# Designing a nanobody against Gar1

The starting design is a 112-residue nanobody (VHH) directed at Gar1, an H/ACA RNA-protein complex protein from Stygiolobus.

Target sequence: MTKIRLLETGNFYKISLGNKWLLEGKREIDYSKYNYIGKIIVTESGKRIAKVLDIIGNVNRPFILAEPLTNEKPTGKLFIEIVERKKGGRRK

Starting nanobody: EVQLVESGGGLVQAGGSLRLSCVASGIDLDLSMMAWYRQPPGNERDWVATIFDDTTSYADSVKGRFTVSRDNAKNTLYLQMNSLEPEDTATYYCWDFVSDIWGQGTLVTVSS

A model of the two together, with the target as the first chain:
């Protein structure tokens, strides 16, 4: 059984070298506790718009470096899609 | 197989209200992000509202007028539409993020 979790990022910050996106991270999140590289970034509408390349910066001001999948800069809230696999969901 | 079936559309005068339903089968709605989209005649589909867990989000054009909700016991997604305007005329679709399945849509026509 598959369940998704959407982990909110901060705002779109800027376009960086090589046409990558830089998103603000949330300082409340310890990005070292999970491998976010390769995870998909989605909008409030559920559109998949970028892929995480790296988490950079420092613990007090993290940034998410991402490869865009679209030509338009995002607006609104952004989320990292986390797929969780639940063992033993509801059984008969 | 996942199926989504919308209902509740119809003709309503401006200022009126409608409630749309989307009944799901083959998937538990509470395990996914669910959304309403709408397609005005001759136009592209536009995002309307999203619900995930207890979090809801709305397009600016519908904030304060529309409310998305769900009833997990009935596996049903709802869209309550108040203060309808002619610009809300569209075919409304529900969409499931996990399966990437769309319903067949329900037409809402708002007359002035």

Numbering is sequential along each chain and follows no antibody scheme. All structures and effects on binding described here are computed, not measured.

The nanobody sits against the target's N-terminal strand and a neighboring loop. In CDR1, L31 touches target K3 and forms a backbone-to-backbone hydrogen bond with target I4, while M33 rests on target L6 and G46. In CDR2, F52 meets target L6, and T50 and S57 hydrogen-bond to target E44. Framework residues Y37 and W47 hold the target loop around S45. From CDR3, W95, F97 and V98 cover a patch that includes target I4 and G46.

Each step makes one substitution in the template, meaning the best design so far, and is judged against it.

## Step 1: T55->I

T55->I in CDR2 leaves predicted affinity about the same. Neither threonine nor isoleucine makes lasting contact with the target, so the added hydrophobic surface apparently has no partner. The template keeps T55.

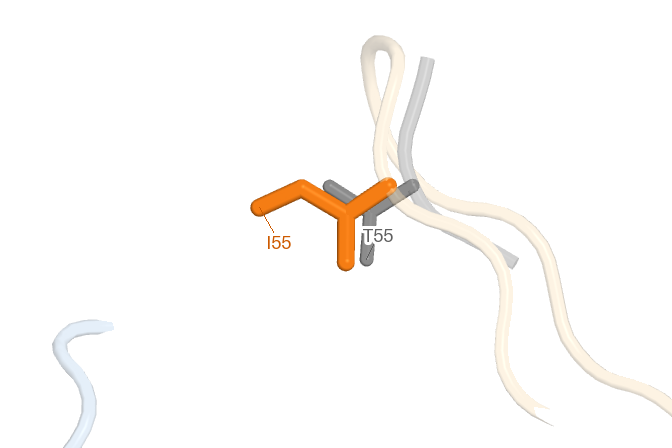
T55->I, with no target residue near enough to draw; close-ups show the old side chain in gray, the new in orange and target residues in blue. Throughout, dashed lines are the polar contacts of just the one model drawn; the text goes by what most predictions agree on, which may be fewer bonds.

## Step 2: F97->Q

F97->Q in CDR3 comes out behind in the prediction. The phenylalanine lies against target I4, V42, G46, R48 and E81, whereas the glutamine variant cannot be placed reliably. A flexible amide is probably a poor replacement for a broad ring on this partly hydrophobic patch. F97 stays.

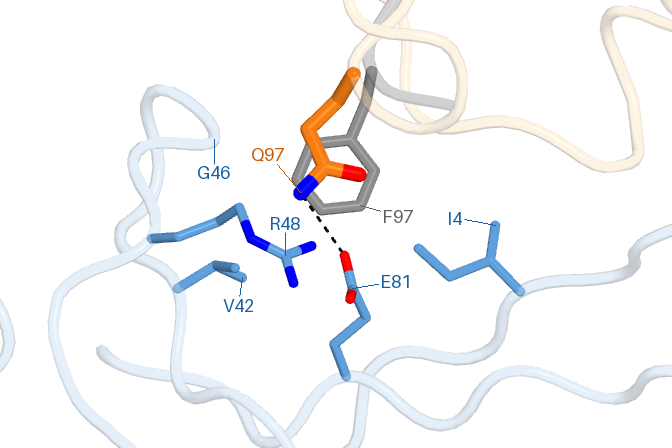
F97->Q with target I4, V42, G46, R48 and E81.

## Step 3: M33->Q

With M33->Q in CDR1, predicted affinity falls sharply. Methionine contacts target L6 and G46, and the variant has no dependable modelled pose. Glutamine is similar in length, which suggests that the trouble is its polar tip in a nonpolar spot. M33 is retained.

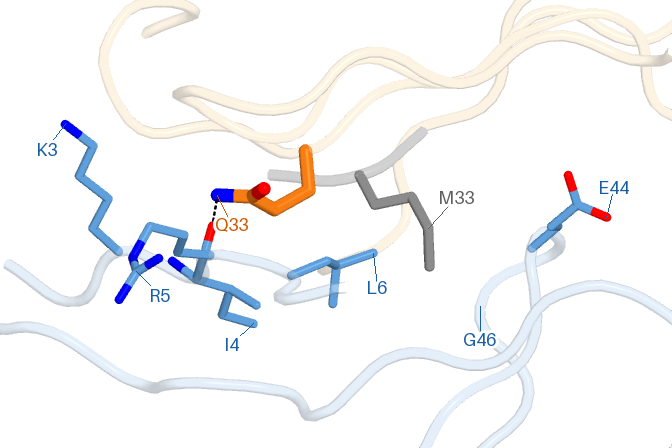
M33->Q with nearby target residues, including I4, L6 and G46.

## Step 4: V98->Y

Predicted affinity falls with V98->Y in CDR3. Valine touches target I4, but with tyrosine the docking becomes uncertain. The large, rigid ring may fit poorly beside the target strand. The template is unchanged.

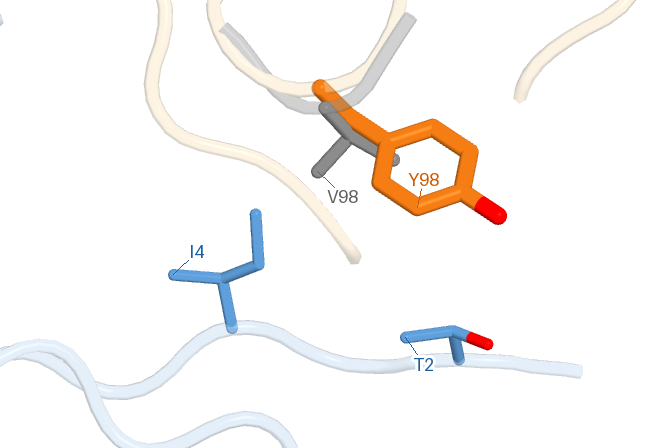
V98->Y with target T2 and I4.

## Step 5: S57->D

S57->D in CDR2 comes out far behind in the prediction. Serine touches and hydrogen-bonds to target E44, while the aspartate variant finds no convincing placement. Repulsion between neighboring carboxylates is the likely cause. Aspartate is not kept.

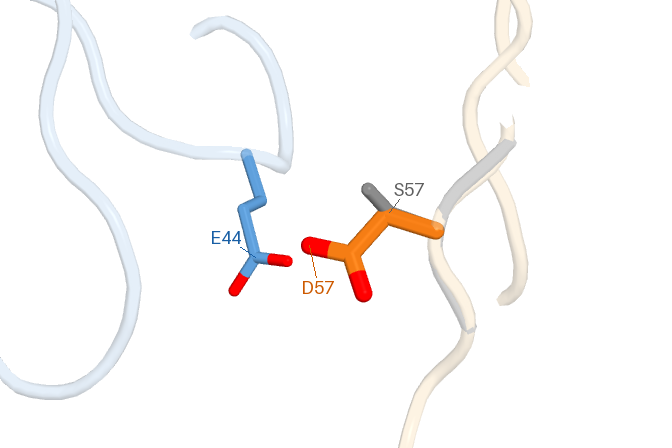
S57->D beside target E44, with the variant laid onto the earlier design's pose.

## Step 6: V98->L

With V98->L, predicted affinity rises. Leucine preserves valine's contact with target I4 and also reaches target T2. Its extra carbon seems to cover more of the strand without the bulk of tyrosine. L98 enters the template.

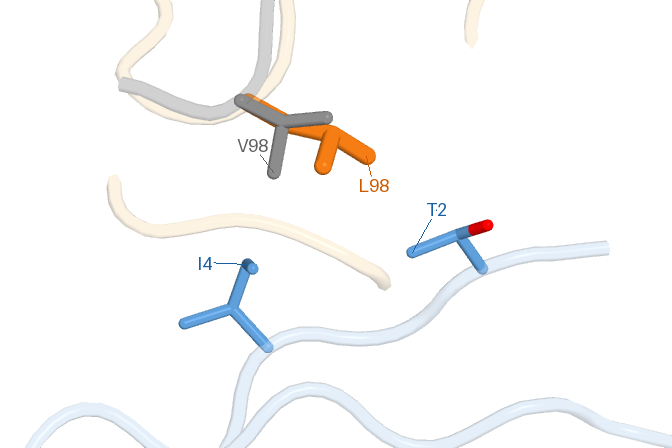
V98->L with target T2 and I4.

## Step 7: L98->G

L98->G makes predicted affinity fall steeply. The side chain that met target T2 and I4 is gone, and the model no longer settles on a trustworthy pose. Lost packing and a looser CDR3 backbone could both contribute. L98 remains.

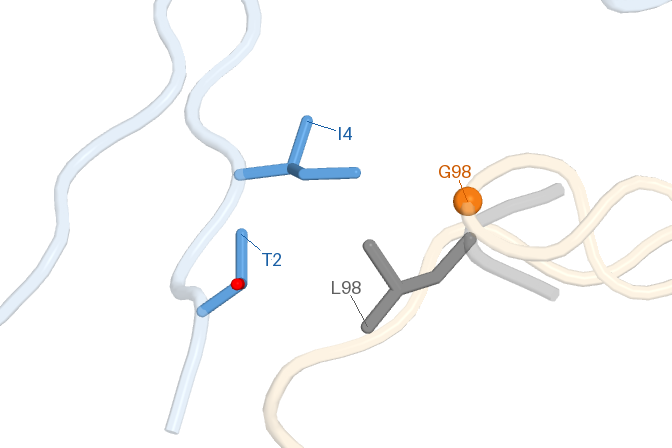
L98->G with target T2 and I4.

## Step 8: F97->Y

F97->Y comes out ahead in the prediction. The ring still lies against target I4, V42, G46 and E81, and the residue now hydrogen-bonds to target R48 and E81. Tyrosine appears to suit both halves of this patch, offering a ring to the nonpolar part and a hydroxyl to the charged part. Y97 joins L98 in the template.

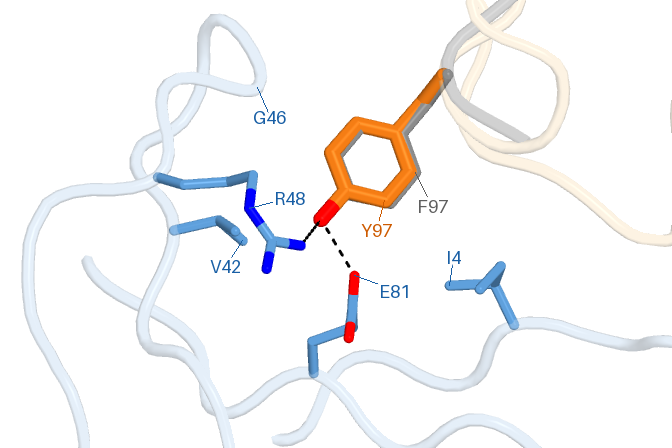
F97->Y with target I4, V42, G46, R48 and E81.

## Step 9: Y97->V

Y97->V lands far behind in the prediction. Valine only grazes target G46 and R48, giving up tyrosine's broad contact and hydrogen bonds. Binder Y37 gains a hydrogen bond to target S45 and contact with target K47, which evidently do not compensate. Hydrophobicity without reach seems insufficient, and Y97 stays.

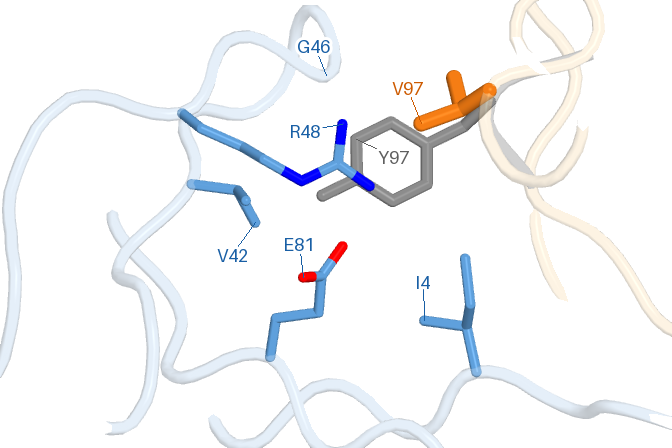
Y97->V with target I4, V42, G46, R48 and E81.

## Step 10: S32->T

Predicted affinity holds roughly level with S32->T in CDR1. Serine only brushes target I4, and threonine has no persistent contact, so there seems little to lose or gain. The template keeps S32.

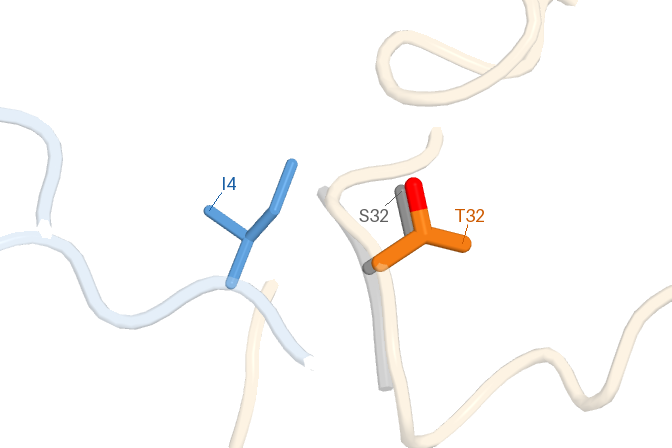
S32->T with target I4.

## Step 11: F52->V

F52->V in CDR2 comes out behind in the prediction. Valine keeps the contact with target L6 and adds target F79. Elsewhere, binder M33, T50 and T55 gain contacts with target F79, E44 and K77, respectively.

However, binder L31 loses target M1 and its backbone hydrogen bond to target I4, and binder M33 loses target G46. In this template, the smaller side chain may let the nanobody shift, weakening its hold on the N-terminal strand. F52 is retained.

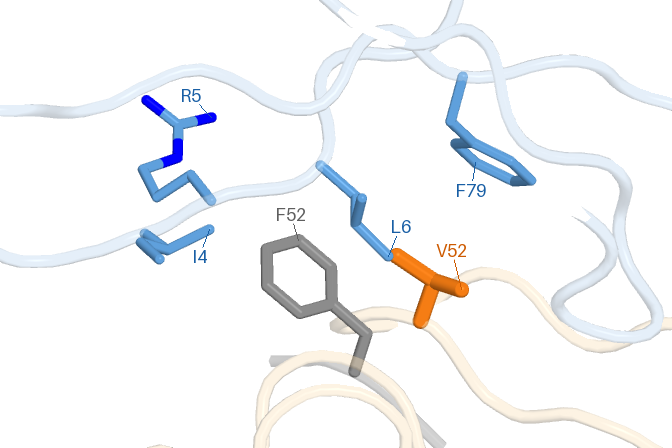
F52->V with target I4, R5, L6 and F79.

## Step 12: L31->F

L31->F in CDR1 produces no clear change in predicted affinity. Both residues touch target M1 and K3 and make the backbone hydrogen bond to target I4. That bond needs no particular side chain, which may explain the tolerance. L31 stays.

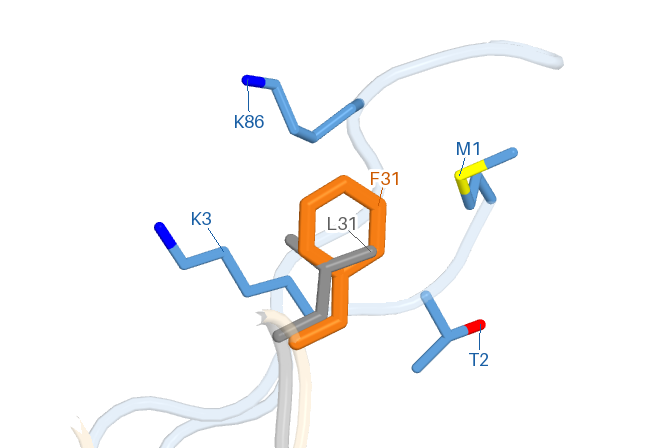
L31->F with target M1, T2, K3 and K86.

## Step 13: S57->L

Predicted affinity rises with S57->L. Leucine gives up serine's hydrogen bond to target E44, but still rests against that residue and extends to target F79. The new hydrophobic contact plausibly outweighs the lost bond, and leucine brings none of aspartate's negative charge. The template now carries L57, Y97 and L98.

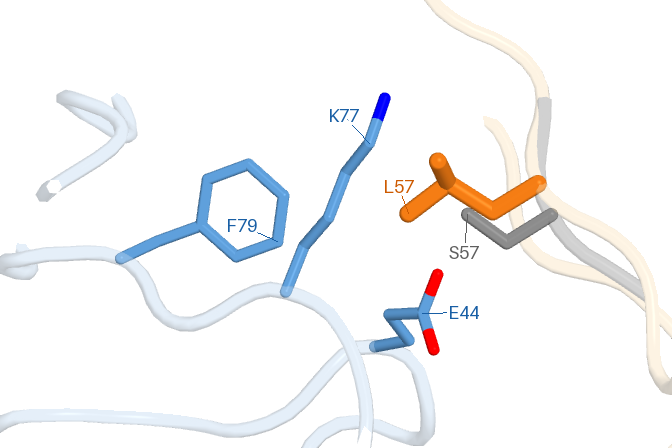
S57->L with target E44, K77 and F79.

## Step 14: L57->F

With L57->F, predicted affinity falls. Phenylalanine touches target E44 and F79 just as leucine does, but binder F52 loses the contact with target F79 that it has in the template. The larger ring may crowd out its neighbor. L57 is kept.

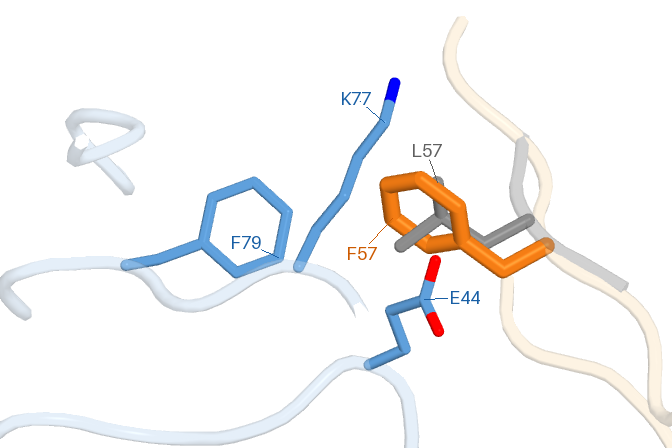
L57->F with target E44, K77 and F79.

## Step 15: F52->V

F52->V, now made alongside L57, comes out about even in the prediction. The position keeps target L6 and trades target F79 for I4, while binder D30 loses a backbone hydrogen bond to target K3.

Only position 57 distinguishes this template from that of step 11. Perhaps leucine's own contact with target F79 makes the ring at binder position 52 less necessary. F52 stays in place.

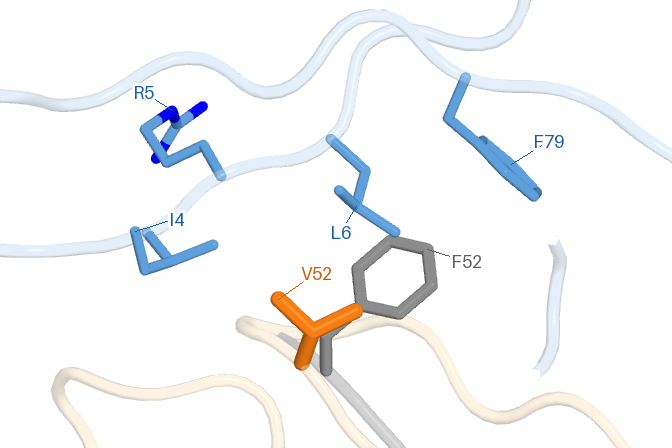
F52->V with target I4, R5, L6 and F79.

## Step 16: S32->T

S32->T in the current template leaves predicted affinity essentially unchanged. Serine and threonine both skim target I4, so the extra methyl group appears to add nothing useful. S32 remains.

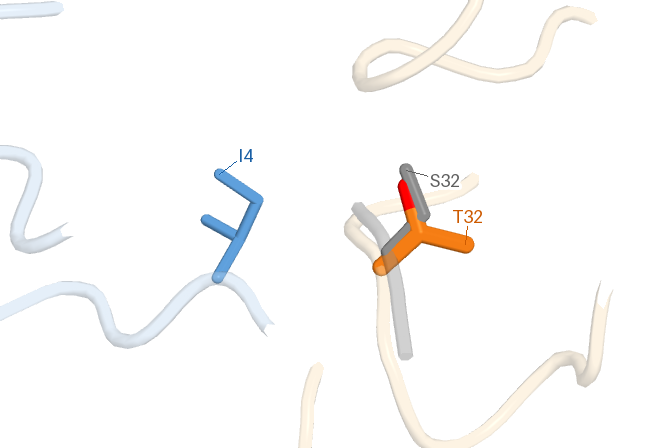
S32->T with target I4.

## Step 17: D54->T

D54->T in CDR2 finishes about level in the prediction. Neither residue engages the target consistently, which probably explains why removing the charge matters little. The template keeps D54.

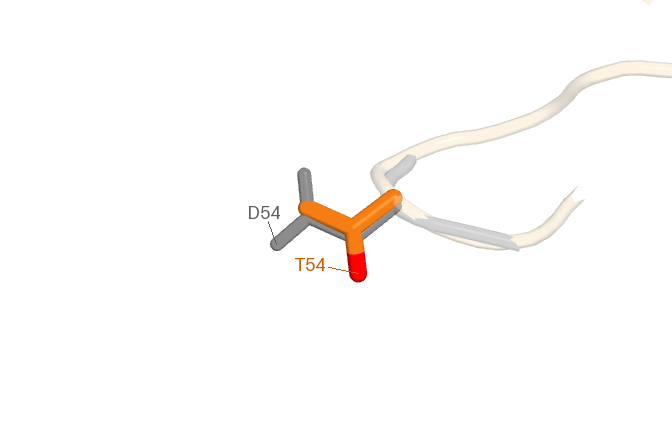
D54->T, with no target residue close enough to draw.

## The final design and what the target wants

The best design combines S57->L, F97->Y and V98->L. It comes out far ahead of the start in the prediction, and its interface is modelled with confidence.

Final nanobody: EVQLVESGGGLVQAGGSLRLSCVASGIDLDLSMMAWYRQPPGNERDWVATIFDDTTLYADSVKGRFTVSRDNAKNTLYLQMNSLEPEDTATYYCWDYLSDIWGQGTLVTVSS

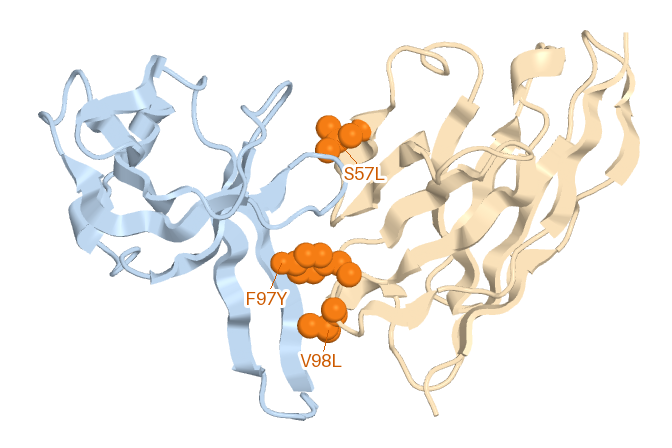
The final complex, with the target in pale blue, the binder in pale orange and the side chains that differ from the start as orange spheres.

The predictions favor close nonpolar packing with well-placed polar groups. Binder position 97 does best with tyrosine, which covers target I4, V42 and G46 and hydrogen-bonds to target R48 and E81. Medium-sized aliphatic side chains suit binder position 98, against target T2 and I4, and binder position 57, against target E44 and F79. Leucine leads at both. Binder M33 is favored over its polar counterpart beside target L6 and G46.

Binder position 31 supplies a backbone bond to the target strand with either leucine or phenylalanine, and position 52 tolerates valine once L57 is present. Binder Y37, W47, T50 and W95 hold the target's E44 to G46 loop, while binder D30 makes a backbone hydrogen bond and D53 a salt bridge to target K3. These supporting residues are never varied, so their preferences remain open.

On the binder, the predictions argue against a negative charge at 57, glutamine at 33 or 97, shrinking 97 or 98, and the bulky rings tried at 57 and 98. The substitutions tried at 32, 54 and 55, which have little or no contact with the target, offer no predicted gain.